# Side-chain changes in a nanobody against an antitoxin

The site on this antitoxin posed a mixed chemical problem. Its helices carried phenylalanine, methionine, leucine and isoleucine beside charged side chains, and a loop between them offered backbone groups and a serine hydroxyl. A binder had to cover the nonpolar surface while finding partners for any polar groups it took out of water.

Target sequence: MCQISIKIPDAVLYDTHMSADEAAEFARRTVAMGYYTQNNVSIGYCAQIAGMTEEDFIKYLGQNQISIFQFGSKKEFMEELTNA

Starting nanobody (VHH): EVQLVESGGGLVQAGGSLRLFCAASGFTLSDYYTAWLRQAPGKRREWVADIESNGIIDYADSVKDRFTISRDNAKNTVSLQMNSLKPEDTAIYFCARVNVAEVLLGGISPLELAYWGQGTQVTVSS

A model of the two together, with the target as the first chain:
Amino acid sequence: MCQISIKIPDAVLYDTHMSADEAAEFARRTVAMGYYTQNNVSIGYCAQIAGMTEEDFIKYLGQNQISIFQFGSKKEFMEELTNA
Amino acid sequence: EVQLVESGGGLVQAGGSLRLFCAASGFTLSDYYTAWLRQAPGKRREWVADIESNGIIDYADSVKDRFTISRDNAKNTVSLQMNSLKPEDTAIYFCARVNVAEVLLGGISPLELAYWGQGTQVTVSS
Repeated sequence: MCQISIKIPDAVLYDTHMSADEAAEFARRTVAMGYYTQNNVSIGYCAQIAGMTEEDFIKYLGQNQISIFQFGSKKEFMEELTNA
Repeated sequence: EVQLVESGGGLVQAGGSLRLFCAASGFTLSDYYTAWLRQAPGKRREWVADIESNGIIDYADSVKDRFTISRDNAKNTVSLQMNSLKPEDTAIYFCARVNVAEVLLGGISPLELAYWGQGTQVTVSS
């Protein structure tokens, strides 16, 4: 398990009305989504980063209008669906 | 019981329009990925358009800008508006629902998790 730290200007938390704990949760979820959409990290590892179950992370992607299909996975899904 | 029923197919002249419907019963359609597929005589089944549970829509290149998929949650239906129809659009059109989350979590083939309707024939004459 690797731990990383980020510094956020106090004005950002003030302007967005976030406590430090709320900002930490926001950061974890944002980093998890970034790894999923930008680095092809699996749903299981992204859910672990976000502090969620895998099922809850899939719901979270949907709530944020992020396609579950990333990095060409839709083409492979379609090929399997149509190969009957 | 899970059931999908397609309707709205028929015979139409090239350049014409049709609207297909997929009526779902036994489940809430908006909870699932839904796709329209078609199969022409002697050809493999091909993907036409789909809608994710969250409303994200995509189209095959061959139908983009001519076909529009939409979902009516109150009626538990998905529809496909087909404009500027061409003879090569002639096919049986199928509606399918897939539990994509279970595919990704369980590594199960989407074909094994798909529910299909009986299909509706679309014939486009020149």

All structures and effects here were computed rather than measured, each effect resting on a model's assessment of the predicted interface. Numbering ran sequentially along each chain and followed no antibody scheme. Each step was made on the best design so far, the incumbent, and compared with it.

In the starting model, the binder's CDR2 lay along the target's Q65–F69 loop and reached its K74. Binder Y33 in CDR1, framework residues W47 and W116, and part of CDR3 covered the target patch formed by F69, F77, M78 and L81. CDR3 also extended to the target helix bearing E54 and I58.

## Step 1: D50→F

The D50→F variant was one to drop, predicted to bind the target far worse. In the incumbent, D50 of CDR2 formed a salt bridge with target K74. With phenylalanine there, the model could not place the binder reliably. Nonpolar target residues lay nearby, but a ring was apparently no substitute for a carboxylate facing a lysine.

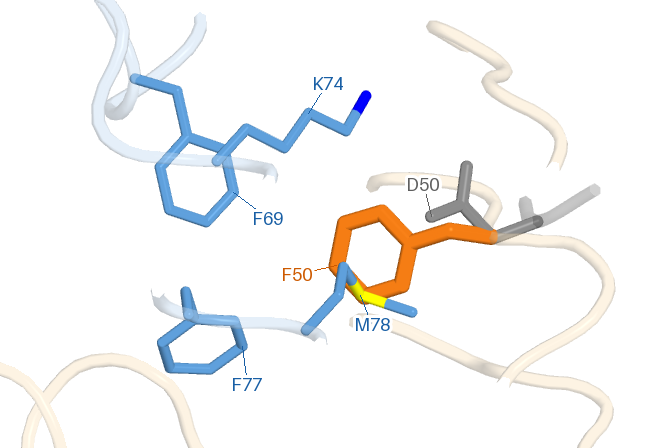
D50→F, with the old side chain in gray, the new one in orange, and target F69, K74, F77 and M78 in blue. Throughout, dashed lines are the polar contacts of just the one model drawn; the text follows the consensus of the predictions, so the two can differ.

## Step 2: D50→Y

Entry D50→Y had a strongly unfavorable effect on predicted binding. Tyrosine offered a hydroxyl that could in principle accept a hydrogen bond from target K74, yet no dependable complex emerged. Both aromatic replacements removed a charge and added bulk, and either could explain the loss. D50 stayed.

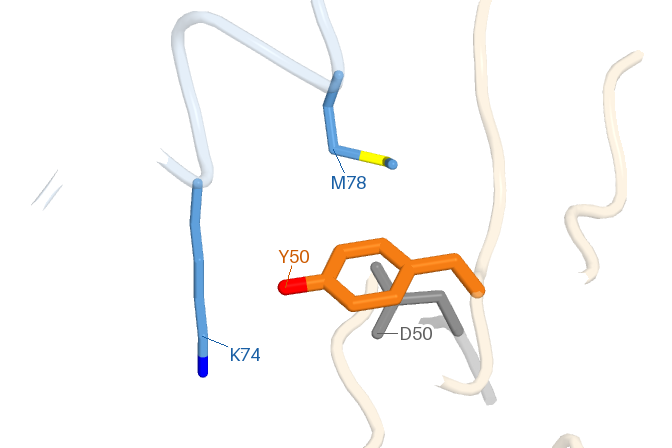
D50→Y beside target K74 and M78.

## Step 3: N54→Y

For N54→Y, the computed binding verdict was favorable, and the variant became the incumbent. The CDR2 asparagine had rested against target G62. Tyrosine kept that contact, extended to target Q63 and made a backbone hydrogen bond to Q65. Elsewhere, binder P110 gained contact with target L81. Glycine leaves an open patch on a helix surface, which a broad ring plausibly covered better than a small amide.

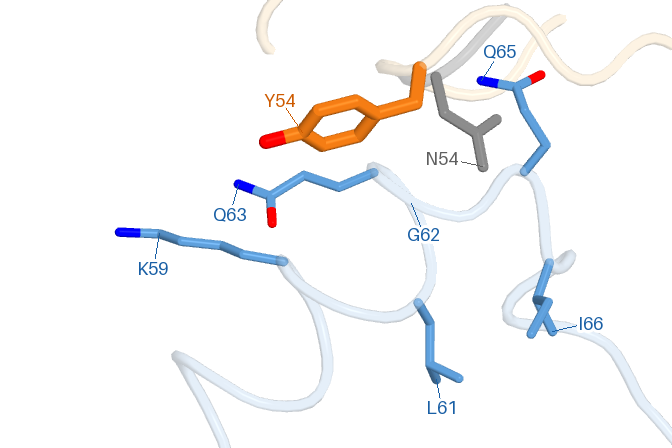
N54→Y with target K59, L61, G62, Q63, Q65 and I66.

## Step 4: E52→T

When E52→T was applied to the binder, predicted binding fell steeply. E52 in CDR2 had lain against target S67 and F69, hydrogen bonding to S67 and to the backbone of I68. The threonine variant had no trustworthy docked arrangement and was discarded. Threonine can form hydrogen bonds, but it is neutral and was probably too short to reach the same partners.

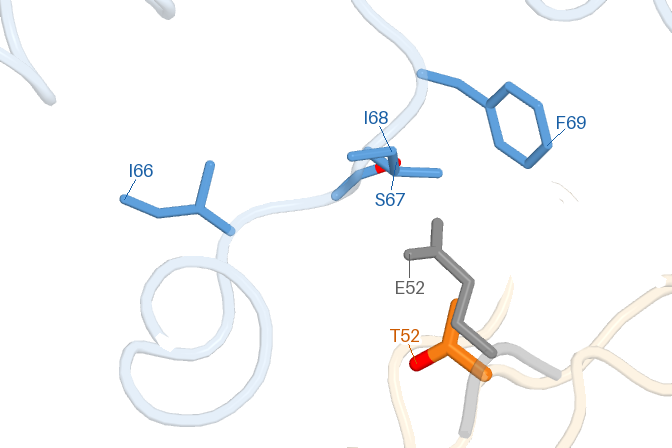
E52→T laid onto the earlier design's pose, with target I66, S67, I68 and F69.

## Step 5: E52→R

Frankly, the E52→R mutant looked like a long slide backward in the prediction. Its position on the target was left uncertain. Arginine had ample reach, but it donates hydrogen bonds where glutamate accepts them, a likely mismatch for the groups at target S67 and I68. It would also have brought positive charge near target K74.

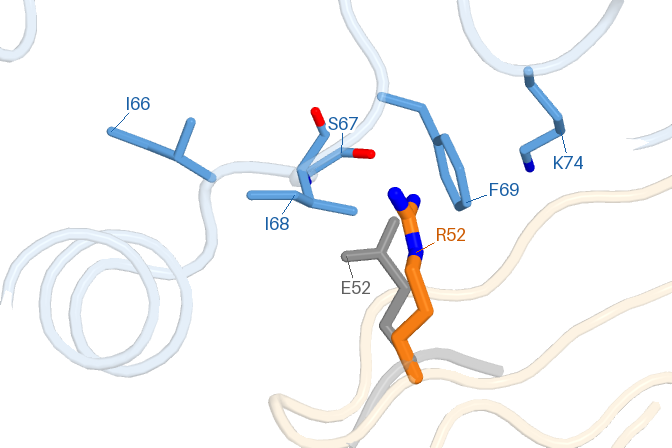
E52→R overlaid on the earlier design's pose, near target I66 through F69 and K74.

## Step 6: L105→V/P110→E

The L105→V/P110→E variant was dropped, with far weaker binding expected. Both changes lay in CDR3. In the incumbent, L105 touched target E54, E55 and I58, while P110 sat against target F77, E80 and L81. The model found no convincing placement for the variant. Glutamate may have been repelled by target E80, and losing proline may have loosened the loop, but this step could not separate the two changes.

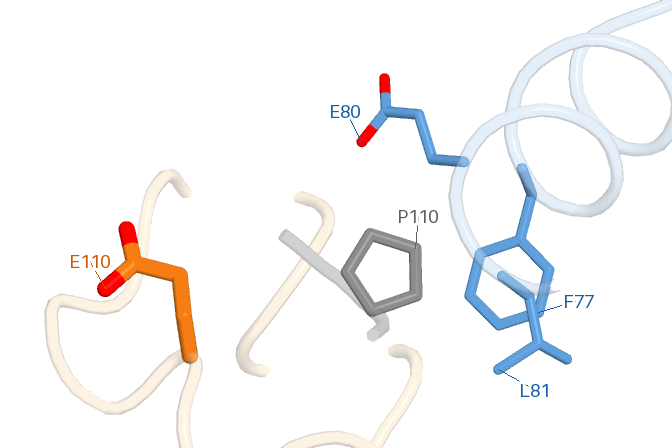
P110→E laid onto the earlier design's pose, with target F77, E80 and L81.

## Step 7: Y54→L/P110→L

Entry Y54→L/P110→L came out as highly unfavorable for modelled binding. It removed both the ring over target G62 and Q63 and the proline against target F77, E80 and L81, and gave no reliable complex to inspect. Both replacements were nonpolar, which suggested that shape or backbone rigidity mattered at one or both positions. The incumbent stood.

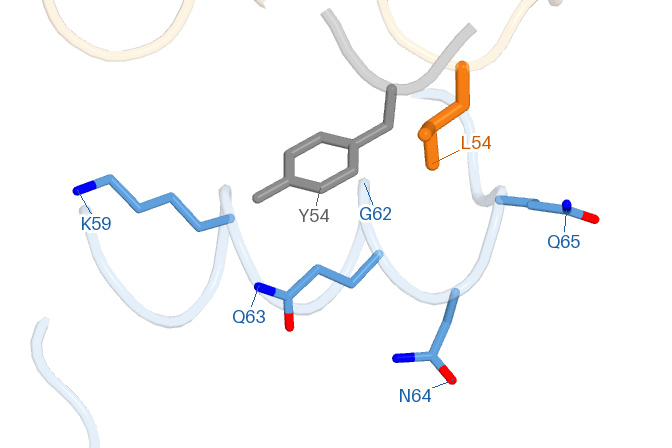
Y54→L among target K59, G62, Q63, N64 and Q65.

## Step 8: E52→M

On E52→M, the predicted binding verdict was strongly unfavorable. Methionine roughly matches glutamate in length and flexibility and might have preserved the packing against target S67 and F69, yet the binder could not be docked with confidence. This pointed to the carboxylate and its hydrogen bonds as the important part of binder E52.

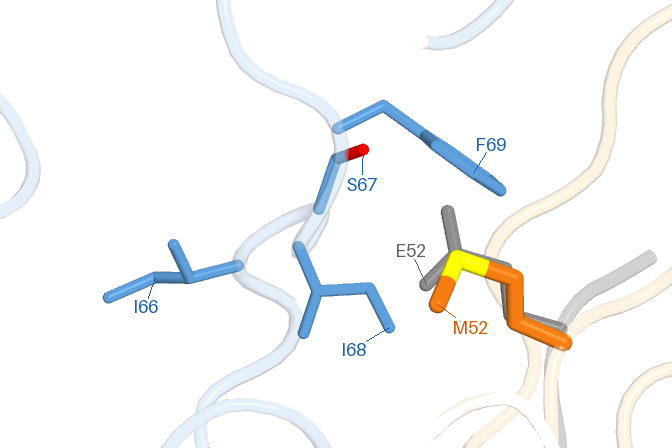
E52→M against target I66, S67, I68 and F69.

## Step 9: E52→W

With E52→W applied, computed binding went down sharply. Tryptophan offered a large surface to target F69, but it could not accept hydrogen bonds as glutamate had, and it may have crowded the target loop. The model settled on no clear binding geometry, so these reasons remained inferences. E52 was retained.

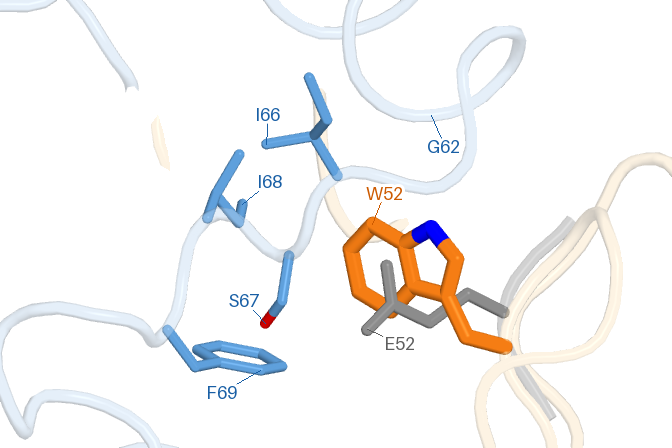
E52→W with target G62 and I66 through F69.

## Step 10: L105→V/L113→S

The L105→V/L113→S mutant looked like an improvement in predicted binding and became the incumbent. The shorter valine kept contact with target E54 but gave up E55 and I58. Position 113, also in CDR3, had no consistent contact with the target as either leucine or serine.

The surrounding packing shifted. Binder L104 gained target I58 and binder L111 gained target L81, while binder V98 lost target L81 and binder V100 lost target F69 and F77. CDR3 may have settled differently, but these trades did not clearly explain the gain, and neither change could take the credit alone. Since valine was tolerated here, P110→E became the likelier cause of the loss in step 6.

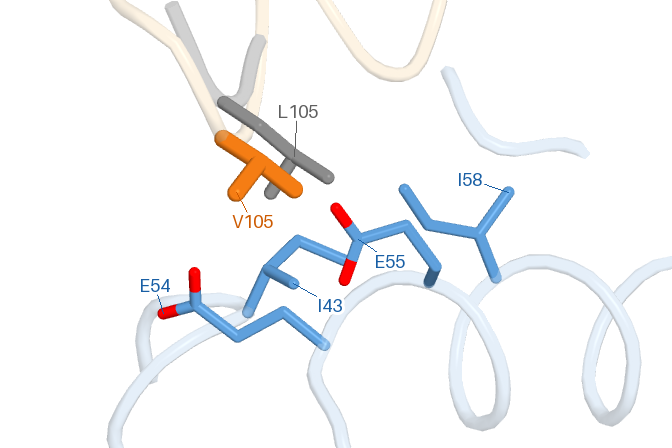
L105→V near target I43, E54, E55 and I58.

## Step 11: I56→Q

The I56→Q variant was set aside, predicted to bind worse. Like isoleucine, glutamine at this CDR2 position lay along target Q65, I66 and S67, and it added a hydrogen bond to the I66 backbone. That bond may not have repaid the cost of taking an amide out of water and immobilizing a more flexible side chain.

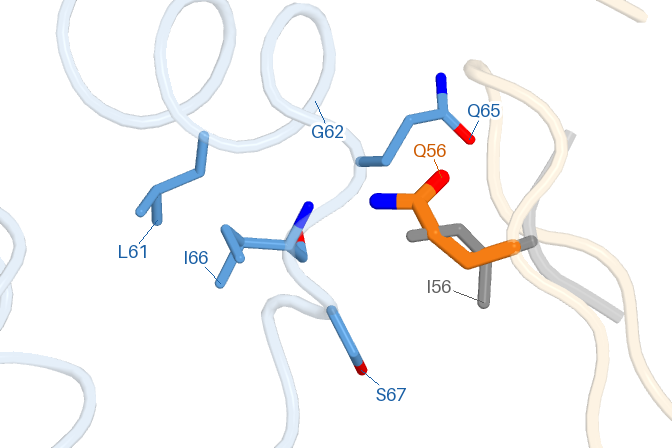
I56→Q beside target L61, G62, Q65, I66 and S67.

## Step 12: Y54→N

Entry Y54→N was unfavorable for expected binding. The restored asparagine touched target G62 and hydrogen bonded to the backbone of I66, but the contact with Q63 and the backbone bond to Q65 were gone. Binder framework residue L37 also lost contact with target L81. The result agreed with step 3, and tyrosine stayed.

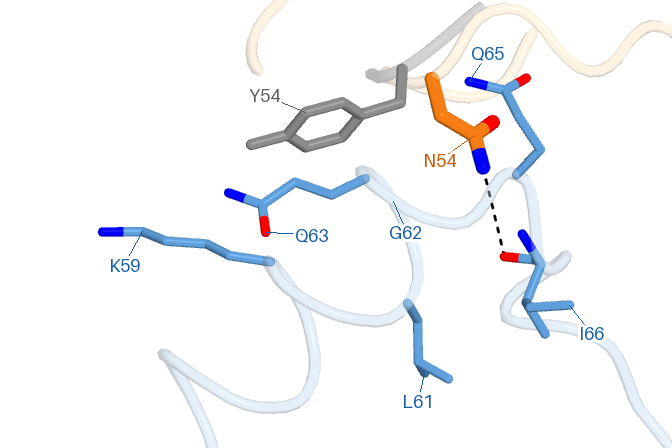
Y54→N with target K59, L61, G62, Q63, Q65 and I66.

## Step 13: Y33→F/L104→I

For Y33→F/L104→I, the modelled binding verdict was neutral, and the incumbent was kept. Phenylalanine in CDR1 covered target F69, F77 and M78 as tyrosine had, suggesting that the ring mattered more than the hydroxyl. Isoleucine in CDR3 held on to target I68 and exchanged I58 for I43, while binder V98 regained target L81. Both conservative changes seemed tolerable, although opposing effects could have cancelled.

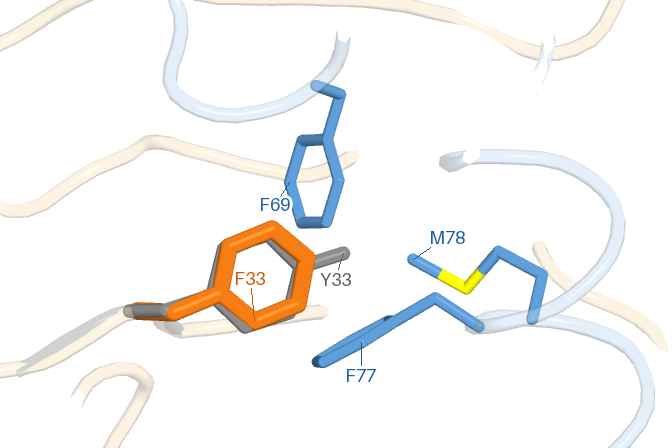
Y33→F against target F69, F77 and M78.

## Step 14: E52→F

Once E52→F was applied, predicted binding dropped far below the incumbent's. A phenyl ring could not reproduce the hydrogen bonds to target S67 and I68, and the model gave no credible placement. Small polar, cationic, flexible nonpolar and aromatic replacements had now fared alike, consistent with a specific need for glutamate's acidic tip.

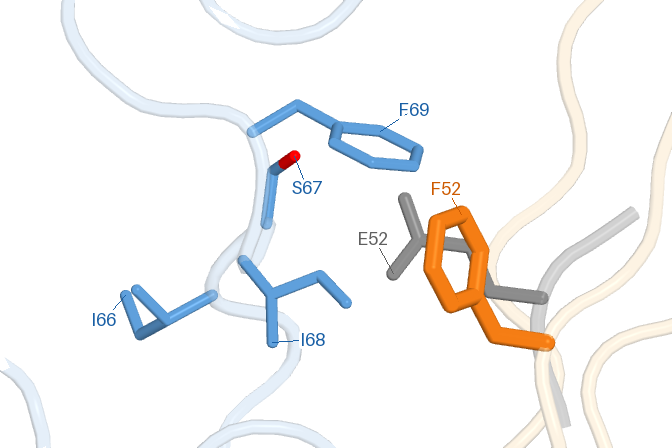
E52→F beside target I66, S67, I68 and F69.

## Step 15: Y54→K/V105→L

The Y54→K/V105→L mutant looked like a major setback in computed binding. Lysine kept the contact with target G62 and the backbone hydrogen bond to Q65 but lost Q63. Leucine reached target E55 and I58 again, in addition to E54. These modest differences did not account for so large a loss. A positive charge near target K59 was one possible cause, but the reversal at binder position 105 could also have contributed.

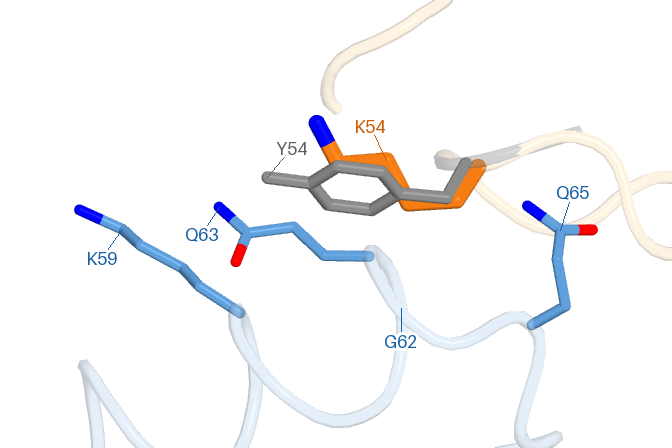
Y54→K near target K59, G62, Q63 and Q65.

## Step 16: A101→L

The A101→L variant was a keeper, predicted to bind the target better. Alanine in CDR3 had only grazed target E55 and I58, whereas leucine packed against both. The longer side chain probably filled a gap beside the helix, meeting the isoleucine and the nonpolar stem of the glutamate. These were the same target residues that binder position 105 had released in step 10. This variant became the incumbent.

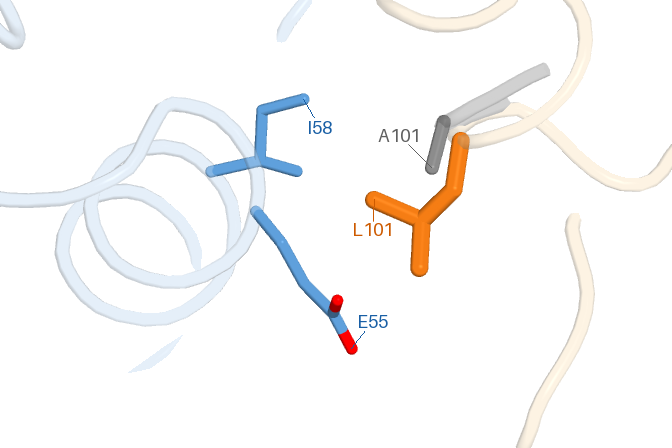
A101→L with target E55 and I58.

## Step 17: L111→K

Entry L111→K was neutral for predicted binding and was not carried forward. The CDR3 leucine had rested on target L81 and N83, while lysine only brushed target E80, L81, N83 and A84. Losing that packing at no evident cost suggested a peripheral position, where a charged tip could stay in water near the end of the target chain.

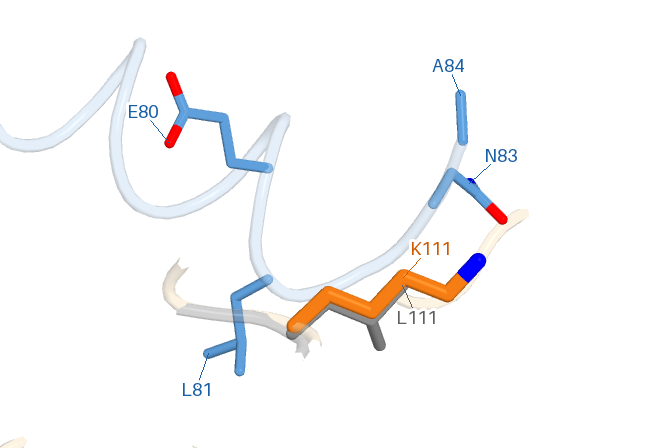
L111→K near target E80, L81, N83 and A84.

## Step 18: Y54→N

On Y54→N, now made with binder L101 present, the computed binding verdict was unfavorable. Asparagine touched target I58 and G62 and hydrogen bonded to the I58 backbone, giving up Q63 and Q65. Binder L104 also lost target I68, and binder L111 lost target L81. Tyrosine had now outranked asparagine in three backgrounds, even when the amide found a hydrogen bond of its own.

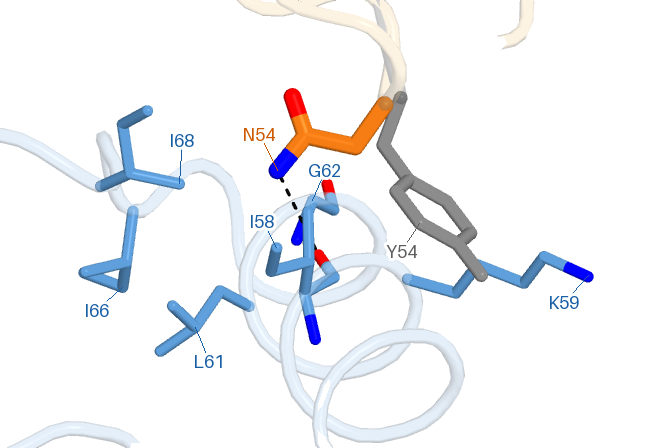
Y54→N, with the old binder laid onto the new pose, among target I58, K59, L61, G62, I66 and I68.

## Step 19: P110→N/L111→Y

When P110→N/L111→Y was applied, modelled binding went down. Asparagine kept target F77 and E80 and added a hydrogen bond to the F77 backbone, but lost L81. Tyrosine lay against target A84 in place of L81 and N83. In the binder framework, R44 gained a hydrogen bond to target N83, while L37 lost target L81. Thinner coverage of L81 plausibly outweighed the new polar contacts, though neither change was tested alone.

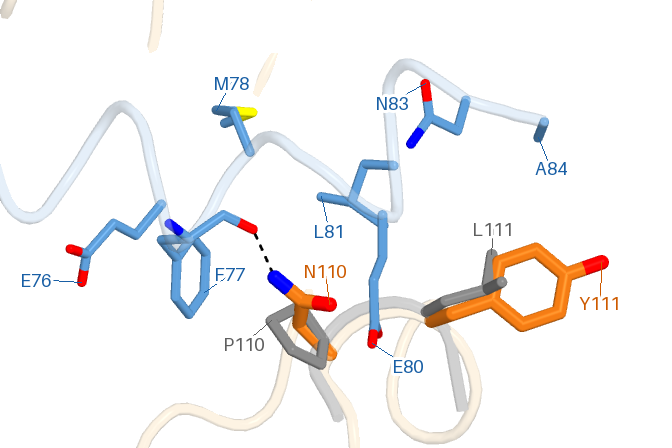
P110→N/L111→Y with target E76, F77, M78, E80, L81, N83 and A84.

## The final incumbent

The best design in the series was that of step 16, carrying N54→Y/A101→L/L105→V/L113→S. It ranked far above the start in predicted binding, and its interface was modelled with confidence.

Final sequence: EVQLVESGGGLVQAGGSLRLFCAASGFTLSDYYTAWLRQAPGKRREWVADIESYGIIDYADSVKDRFTISRDNAKNTVSLQMNSLKPEDTAIYFCARVNVLEVLVGGISPLESAYWGQGTQVTVSS

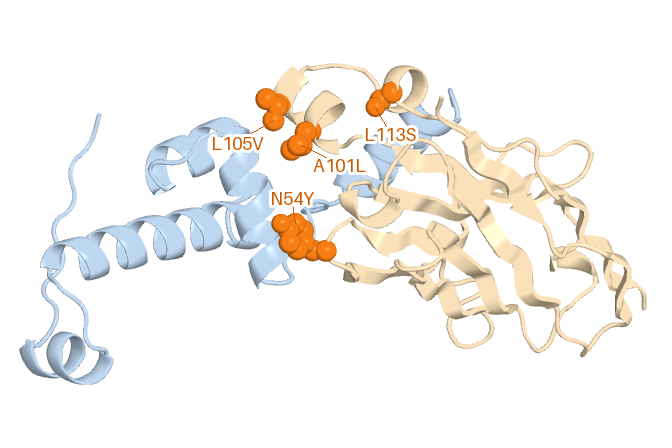
The whole final complex, with the target in pale blue, the binder in pale orange and the side chains that differ from the start as orange spheres.

## What this target wanted from a binder

The predictions favored acidic anchors in CDR2. Binder D50 paired with target K74, and binder E52 hydrogen bonded to target S67 and the I68 backbone. Every replacement tried at either position was heavily penalized, although only aromatics were tried at 50. Binder D58 also formed a salt bridge with target K74 but was never varied.

Around those anchors, the predictions favored well-fitted packing: tyrosine at binder 54 over target G62 and Q63, isoleucine at 56 along the target loop, and leucine at 101 against target E55 and I58. Binder V105 and S113 were supported only as a pair. The target's F69, F77, M78 and L81 patch was covered by an aromatic ring at binder 33, together with L37, W47, V98, P110 and W116. Every variant lacking P110 ranked lower, though each carried a second change. Binder 111 tolerated lysine, and 33 and 104 jointly tolerated conservative replacements.

The changes to avoid, by these predictions, were removing the carboxylate at binder 50 or 52, giving up the ring at 54, and trading fitted packing for a polar amide. At binder 54, 56 and 110, variants whose amides gained a hydrogen bond to the target backbone were still predicted to bind worse.